Mutating a minibinder against a Corynebacterium renale protein

The target is a Rossmann-like domain-containing protein from Corynebacterium renale, or possibly one domain of it: MNIAVATSEHADGSLAETLADLLGHAGHDVHTIPVQELQHAEDLRHTQALILVTADAELPDVAAHISDLARPGLIVAHTSLWHSFQVLDDAEVAGALVGSLAPIGDDTWAIDGANELITTILELLVGELKCNFVELEPAERRIAVSRRVWHGLSRAVARRADPSVHVPALPWVGDLDVYVNSFPEGDHLVKDLTTLIGMVAAWNGDADAELWALGRDF

The starting design is a 68-residue minibinder: FFDDIEDLKFLLDEEDLEGLRRAMEFFKENKDDDEYKKLKKLFMSFLEYMEDEYDEANDDDDDDDDDN

In silico complex, binder last:
Amino acid sequence: MNIAVATSEHADGSLAETLADLLGHAGHDVHTIPVQELQHAEDLRHTQALILVTADAELPDVAAHISDLARPGLIVAHTSLWHSFQVLDDAEVAGALVGSLAPIGDDTWAIDGANELITTILELLVGELKCNFVELEPAERRIAVSRRVWHGLSRAVARRADPSVHVPALPWVGDLDVYVNSFPEGDHLVKDLTTLIGMVAAWNGDADAELWALGRDF
Amino acid sequence: FFDDIEDLKFLLDEEDLEGLRRAMEFFKENKDDDEYKKLKKLFMSFLEYMEDEYDEANDDDDDDDDDN
């Protein structure tokens, strides 16, 4: 299958490279392209599947842009844990088969598709990665992202005692907003989590995340 | 409060569990530092949130035993 892996400005480049490498080894014709280079429908003329690797905060605008380029039968999938496949509704109106696939750890991918056809296609693609899949409800998606955030935070705490500990980069500021805003309004956890992220950002020298945390109003 | 880290295997993989062990040791070694006391409270609050969300998503009807 001819697959385009489209990346946004704040995308996880490691995820995009992993997808391209694994799908290429599975025998697909895969290329990576910045989303901003997709300007016209003919840029997707030979593409059978378009996989969007974006920061979560960027995805709604990317999805709107892609909807103008979509055509009947184009497979469009995003890799966000935060967004349902419904962020791609406008592309689906244009005739695309829309869904999502996102890694949740332990060689497992969360899959969510608009119908059984796209769900099966995404499950087959994940199977070609030699990975497992699970269909997830929105609440379980928050848990999976929380696990990733907690992992980064716990590693940052451990590095205070052992400088050899690897600490993953903190999420982009826009994605921190999406994550924190996913909690119920007025939840005291939001304040505590924002404070915790700010302290960890200061330790890691992440000035943007530190300023983000200081700028939140409680 | 969670006292047995091994009971978190349902939520955390082996790498995450090791990270938690190191974090808990750090907090014990620095228990008298006010900044790290605050950090520990925030860290544990987040962990309790994740446990609660997991339990709610995978709710099993158990532990309402009578005291016979």
């Amino acid at each position: 299958m001819n697959i385009a892996v489209a990346t946004s400005e704040h995308a996880d480049g490691s995820l995009a490279e992993t997808l391209a490498d694994l799908l290429g080894h599975a025998g697909h014709d895969v290329h990576t392209i910045p989303v901003q280079e997709l300007q016209h429908a003919e840029d997707l003329r030979h593409t059978q599947a378009l996989i969007l690797v974006t920061a979560d905060a960027e995805l709604p605008d990317v999805a709107a842009h892609i909807s103008d380029l979509a055509r009947p039968g184009l497979i469009v999938a995003h890799t966000s844990l935060w967004h349902s496949f419904q962020v791609l509704d406008d592309a689906e109106v244009a005739g695309a088969l829309v869904g999502s696939l996102a890694p949740i750890g332990d060689d497992t991918w969360a899959i969510d598709g608009a119908n059984e056809l796209i769900t099966t296609i995404l499950e087959l693609l994940v199977g070609e990665l030699k990975c497992n899949f699970v269909e997830l409800e929105p609440a379980e998606r928050r848990i999976a992202v929380s696990r990733r955030v907690w992992h980064g935070l716990s590693r940052a705490v451990a590095r205070r005692a052992d400088p050899s500990v690897h600490v993953p980069a903190l999420p982009w500021v826009g994605d921190l907003d999406v994550y924190v805003n996913s909690f119920p309004e007025g939840d005291h956890l939001v304040k505590d989590l924002t404070t915790l992220i700010g302290m960890v950002a200061a330790w890691n020298g992440d000035a943007d995340a530190e300023l983000w945390a200081l700028g939140r109003d409680f | 409060f969670f006292d047995d880290i091994e009971d978190l295997k349902f939520l955390l993989d082996e790498e995450d569990l090791e990270g938690l062990r190191r974090a808990m040791e750090f907090f014990k070694e620095n228990k008298d530092d006010d900044e790290y006391k605050k950090l520990k409270k925030l860290f544990m609050s987040f962990l309790e949130y994740m446990e609660d969300e997991y339990d709610e998503a995978n709710d099993d009807d158990d532990d309402d035993d009578d005291d016979n």

The site is mostly helical. Target residues Trp150, Val157, Leu196, Met199 and Trp203 offer hydrophobic surface, with Arg142, Arg147, His151 and Arg160 as polar neighbors. The binder meets them with its second and third helices and a loop. Below, residues numbered above 100 always belong to the target, and the rest to the binder.

Every structure and binding outcome here is a computer prediction, and nothing is measured. Each mutant is built from and compared with the parent sequence, the best design so far.

What does Leu39Val do? Leu39, in the binder's third helix, rests against target Leu196, Met199 and Trp203.

Result: The mutant scores above the start and becomes the parent sequence. Valine keeps Met199 and Trp203 but no longer reaches Leu196. A shorter side chain may let the helix settle more comfortably.

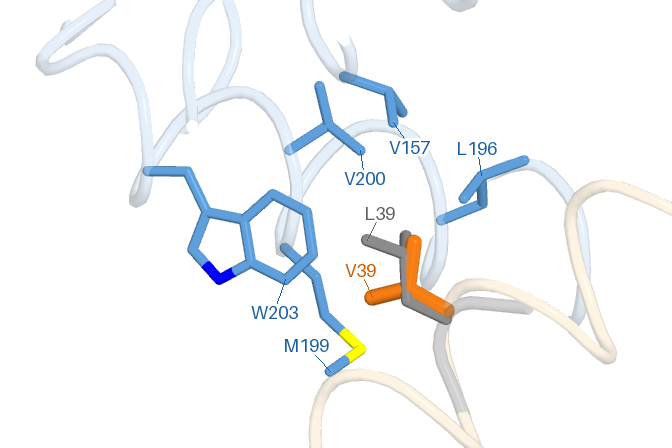
Leu39Val near target Leu196, Met199 and Trp203, with the old side chain gray, the new one orange and target residues blue. Dashes in these pictures mark polar contacts in a single prediction; a bond that most other predictions lack is treated as absent in the text.

How does Leu47Met/Tyr49Trp fare? Further along that helix, Leu47 touches target Trp150, and Tyr49 lies against Phe183 and Leu189.

Result: The pair is predicted to be harmless but no real gain, so the parent sequence stays. Both new residues keep those partners and Trp49 adds Ser146, while binder Phe46 loses Tyr179. The changes may offset each other.

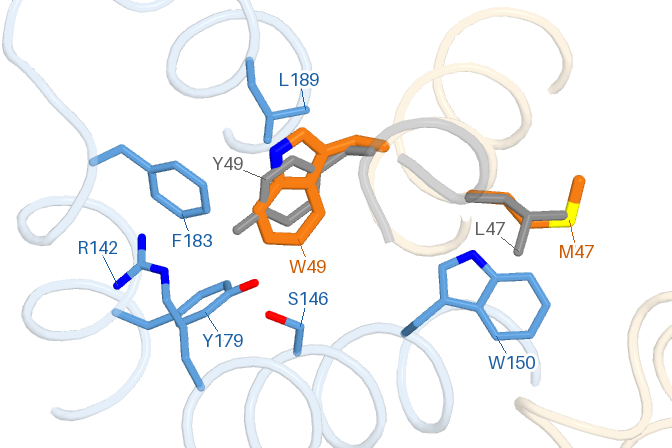
Leu47Met/Tyr49Trp beside target Ser146, Trp150, Phe183 and Leu189.

What about Asp13Gln/Asp16Gln/Phe26Tyr? Asp13 in the loop and Asp16 in the second helix both form salt bridges with target Arg147. Asp16 also touches Trp150 and hydrogen-bonds to His151, while Phe26 meets Arg160, Ala161 and Trp203.

Result: The mutant comes out far behind in the prediction, with no reliable placement on the target. Removing the negative charges facing Arg147 is a plausible cause, though Phe26Tyr may contribute.

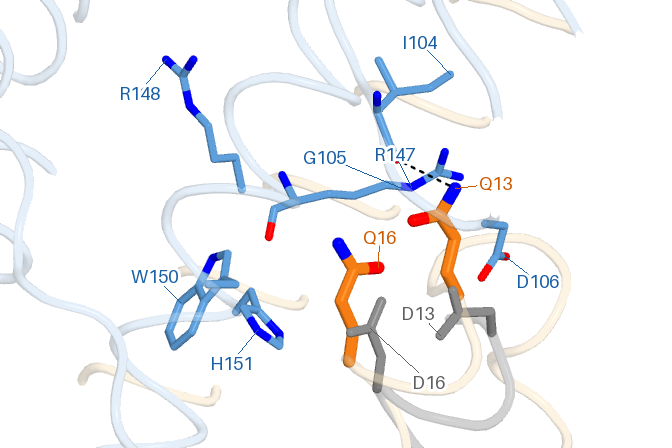
Asp13Gln/Asp16Gln with target Arg147, Trp150 and His151.

What happens with Leu42Val? Leu42, in the third helix, sits against target Asp192, Thr195 and Leu196.

Result: This mutation is computed to be unfavorable, and the bound arrangement is uncertain. The substitution that helps at position 39 may leave this side chain too short to reach its partners.

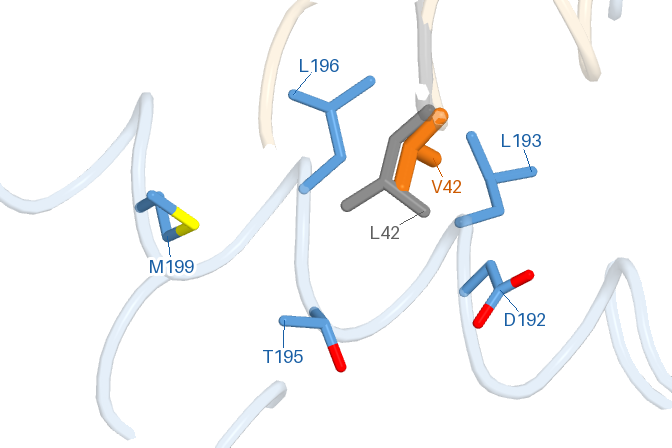
Leu42Val facing target Asp192, Thr195 and Leu196.

How does Glu35Phe compare? Glu35, early in the third helix, lies along target Met199 and Trp203.

Result: It scores far below the parent sequence. An aromatic ring seems a natural match for those neighbors, and with no dependable structure, contacts cannot explain the drop.

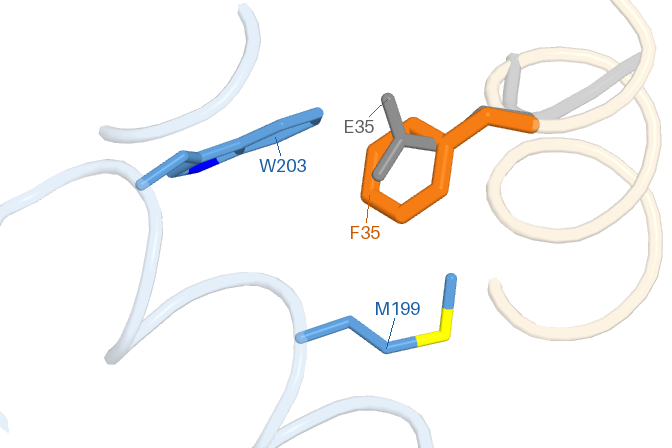
Glu35Phe next to target Met199 and Trp203.

What follows from Asp13Glu/Asp16Leu? Both aspartates pair with target Arg147, and Asp16 also contacts Trp150 and His151.

Result: The combination is predicted to be very harmful, and its position on the target is unresolved. Leucine's side chain cannot form a salt bridge or hydrogen bond, and the longer glutamate may misplace its charge. Either could matter.

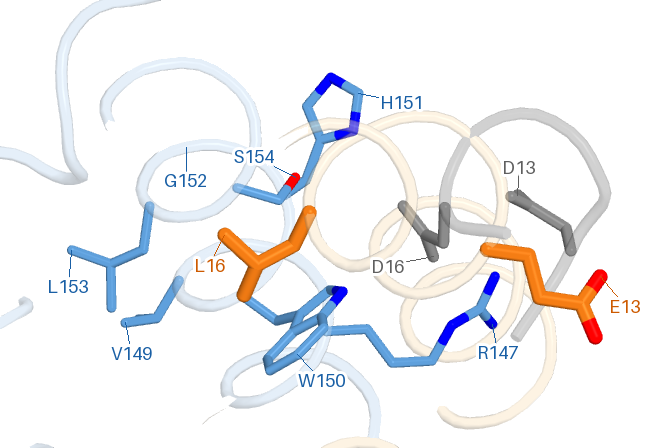
Asp13Glu/Asp16Leu laid onto the parent sequence's pose, near target Arg147, Trp150 and His151.

What does Leu12Phe/Gly19Tyr do? Loop residue Leu12 touches target Trp150, while Gly19 in the second helix only grazes Ser154.

Result: The mutant is superior by the score, and both mutations carry forward. Phe12 stays on Trp150, and Tyr19 spreads over Ser154, Arg155, Ala158 and Val165. Binder Asp16 trades Arg147 and Trp150 for a salt bridge with Arg155, and Tyr36 settles against Arg160. Filling the space beside glycine probably helps, although neither mutation is tested alone.

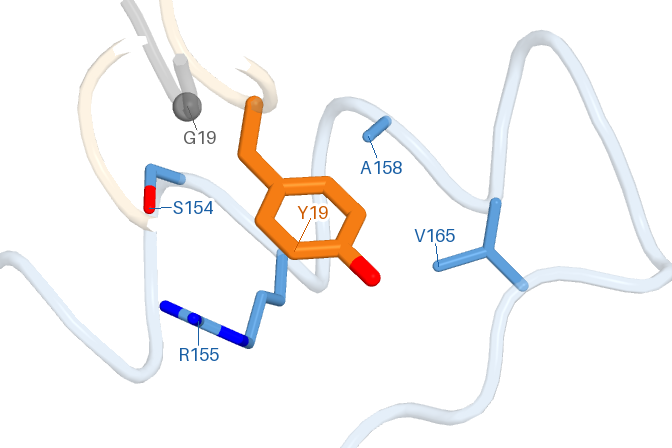
Gly19Tyr among target Ser154, Arg155, Ala158 and Val165.

Where does Asp16Thr/Glu35Gln land? Asp16 now hydrogen-bonds to target His151 and pairs with Arg155, and Glu35 touches Met199 and Trp203.

Result: It is far inferior by the score. Thr16 keeps the hydrogen bond without the salt bridge, and Gln35 retains only Met199. Binder Tyr36 loses its packing against Arg160, though Glu15 gains His151 and Phe43 gains Leu196. The lost contacts may be responsible, but the blame cannot be assigned to one mutation.

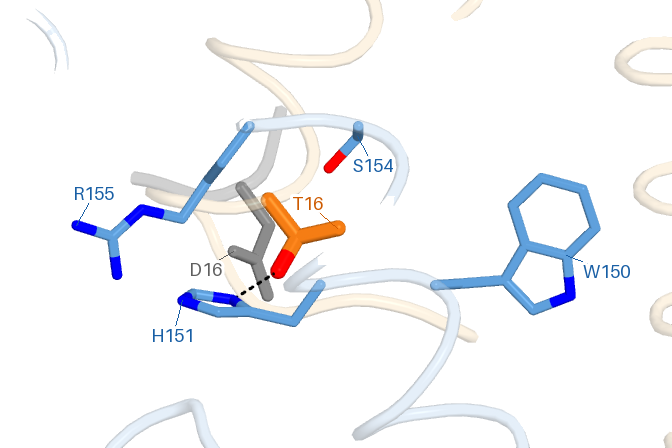
Asp16Thr beside target His151 and Arg155.

What about Val39Tyr/Tyr49Val/Glu53Phe, all in the third helix? Val39 meets target Met199 and Trp203, Tyr49 meets Phe183 and Leu189, and Glu53 touches Ile143 and forms a salt bridge with Arg142.

Result: The set is computed to be strongly unfavorable and yields no trustworthy complex. Crowding at 39, lost bulk at 49 and lost charge at 53 are all possible causes.

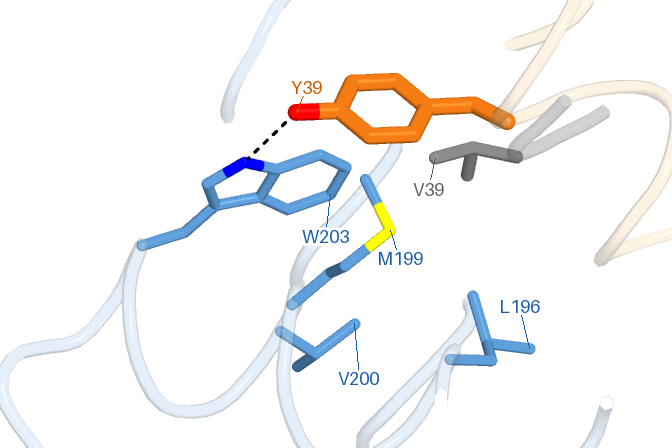
Val39Tyr near target Leu196, Met199, Val200 and Trp203.

How does Leu11Val/Leu20Met/Phe26Leu fare? Leu11, in the first helix, hydrogen-bonds through its backbone to target Arg147. In the second helix, Leu20 touches Trp150 and Phe26 touches Arg160 and Ala161.

Result: This mutant comes out ahead in the prediction and becomes the parent sequence. Those contacts persist, Leu26 adds Val157, and binder Asp13 and Asp16 regain salt bridges with Arg147. Together the swaps may improve how the second helix and loop sit.

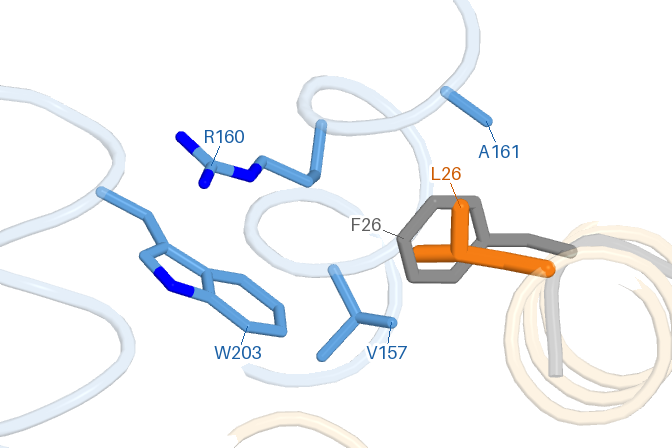
Phe26Leu with target Val157, Arg160, Ala161 and Trp203.

What happens with Asp13Ser/Phe46Leu? Asp13 pairs with target Arg147, and Phe46 reaches from the third helix in among Val149, Trp150, Leu153, Tyr179 and Leu193.

Result: The pair scores far below the parent sequence. Ser13 hardly reaches Arg147, and Leu46 keeps only Trp150 and Leu193. A lost salt bridge and an underfilled hydrophobic pocket could each be costly.

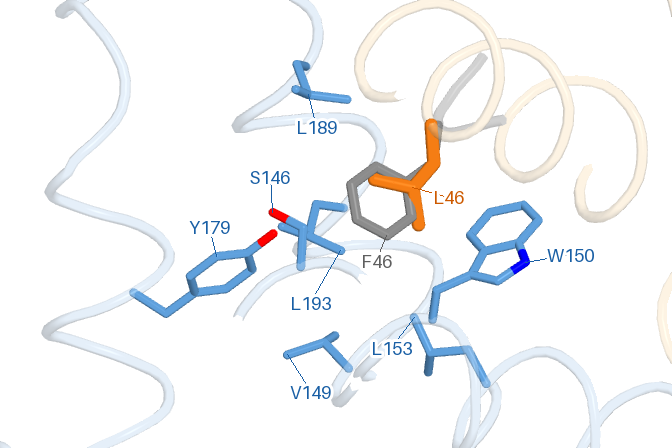
Phe46Leu among target Val149, Trp150, Leu153, Tyr179 and Leu193.

What does Leu42Glu/Phe43Trp/Tyr49Lys/Ala57Tyr do in the third helix? Leu42 contacts target Asp192, Thr195 and Leu196, and Phe43 contacts Trp150, Ser154 and Val157. Tyr49 lies on Phe183 and Leu189 and hydrogen-bonds to Arg142, while Ala57 just brushes Ile143.

Result: These mutations are predicted to be very harmful together, and the binder cannot be placed reliably. Glu42 may be repelled by Asp192, and the new charges may suit their hydrophobic neighbors poorly, but no cause is isolated.

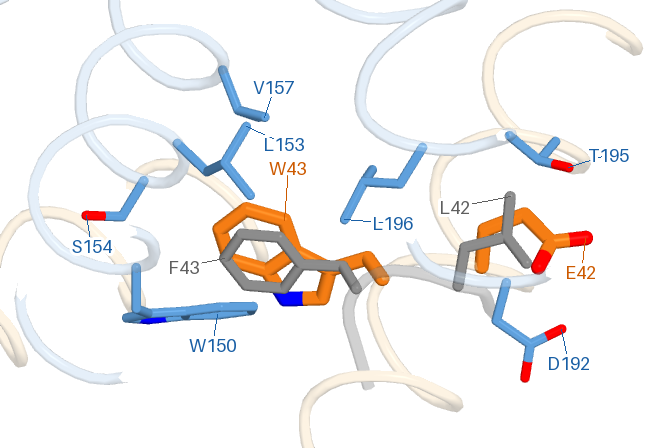
Leu42Glu/Phe43Trp near target Trp150, Val157, Asp192 and Leu196.

How does Tyr36Val compare? Tyr36, in the third helix, leans on target Arg160 and Trp203 and hydrogen-bonds to the arginine.

Result: The mutant comes out behind in the prediction. Val36 keeps only Trp203, which binder Leu26 now touches too. Valine lacks the ring and hydroxyl, so losing Arg160 is the likely cost.

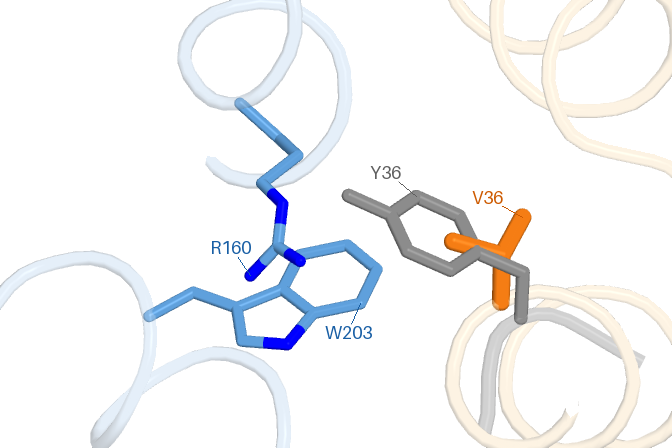
Tyr36Val beside target Arg160 and Trp203.

What follows from Glu35Tyr/Phe46Met/Leu47Phe? Glu35 now touches and hydrogen-bonds to target Trp203, Phe46 occupies its hydrophobic pocket, and Leu47 rests on Trp150.

Result: By the score, the mutant is far inferior. Tyr35 touches Met199 and Trp203 and hydrogen-bonds to the Met199 backbone, while Phe47 stays on Trp150. Met46 gains Leu189 but loses Val149, Leu153 and Tyr179, the same partners leucine loses. That suggests the pocket prefers a ring, though other mutations accompany both tests.

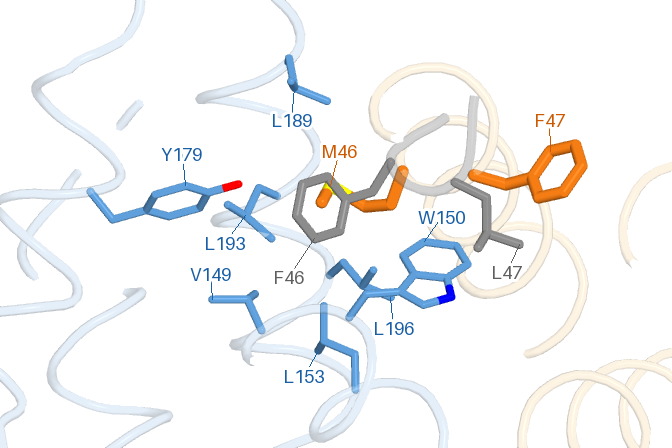
Phe46Met/Leu47Phe with target Val149, Trp150, Leu153 and Tyr179.

Where does Val11Tyr/Ala23Phe/Phe43Trp land? The Val11 backbone hydrogen-bonds to target Arg147, Ala23 in the second helix touches Val157, and Phe43 meets Trp150, Ser154 and Val157.

Result: It comes out far behind in the prediction. Tyr11 and Phe23 keep the old contacts, but Trp43 holds only Trp150. Binder Tyr19 also loses Val165, and Arg22 loses Ala158. The added bulk may push the helices out of position.

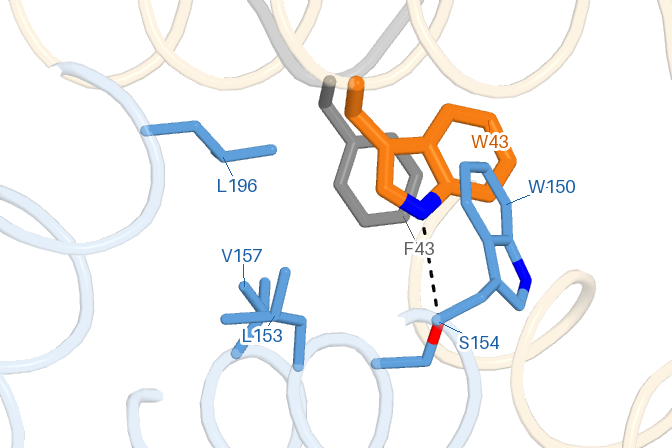
Phe43Trp facing target Trp150, Ser154 and Val157.

What about Asp16Thr/Tyr49Phe/Met50Ile/Asn58Tyr? Asp16 pairs with target Arg147 and Arg155 and hydrogen-bonds to His151. In the third helix, Tyr49 contacts Arg142, Phe183 and Leu189, Met50 touches Ser146, Arg147 and Trp150, and Asn58 has no consistent partner.

Result: The set is computed to be favorable and is kept. Tyr58 reaches Glu140 and Ile143. Thr16, Phe49 and Ile50 give up the arginine contacts but keep the rest. Binder Glu15 and Tyr19 gain His151 and Leu26 gains Trp203, while Asp13 and Glu15 lose salt bridges. New packing may outweigh the lost polar contacts, though no single mutation can be credited. Asp16Thr, also part of an earlier low-scoring pair, is evidently tolerable in this company.

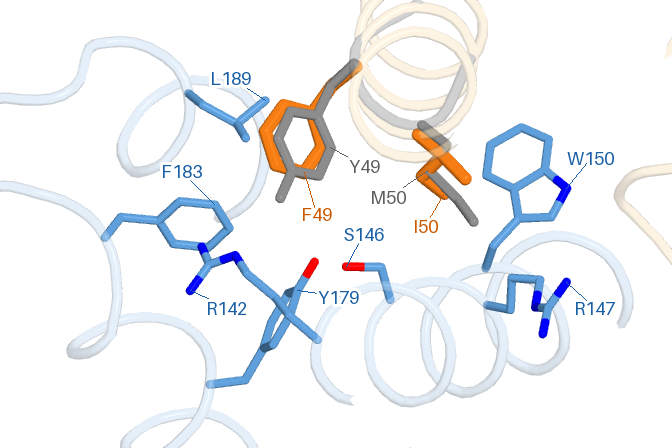
Tyr49Phe/Met50Ile near target Ser146, Trp150, Phe183 and Leu189.

This last mutant is the best overall, scoring far above the start with a confidently predicted interface: FFDDIEDLKFVFDEETLEYMRRAMELFKENKDDDEYKKVKKLFMSFLEFIEDEYDEAYDDDDDDDDDN

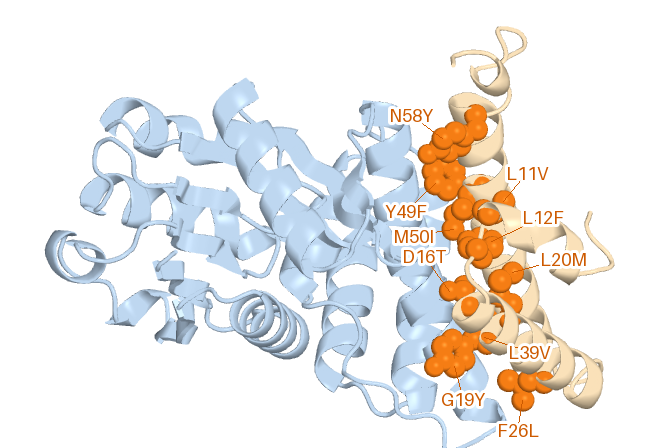
The final complex, with the target pale blue, the binder pale orange and side chains that differ from the start as orange spheres.

The predictions favor a binder with a closely fitted hydrophobic face. Phe46 fills the pocket by target Leu153 and Tyr179, and Phe43 spans Trp150 and Val157, while Phe12, Met20, Leu47 and Ile50 also gather around Trp150. Single mutations give the clearest preferences: valine over leucine at 39, leucine over valine at 42, tyrosine over valine at 36, and glutamate over phenylalanine at 35.

Grouped mutations point more tentatively to tyrosines at 19 and 58 that cover more target surface, leucine at 26, an aromatic ring at 49, a hydrogen-bonding side chain at 16 for His151, and glutamate at 53 for Arg142. The predictions argue against replacing Phe46, enlarging Phe43, or putting charges at 42 and 49. They also suggest care with the salt bridges at 13 and 16, whose removal comes out ahead only alongside new packing elsewhere.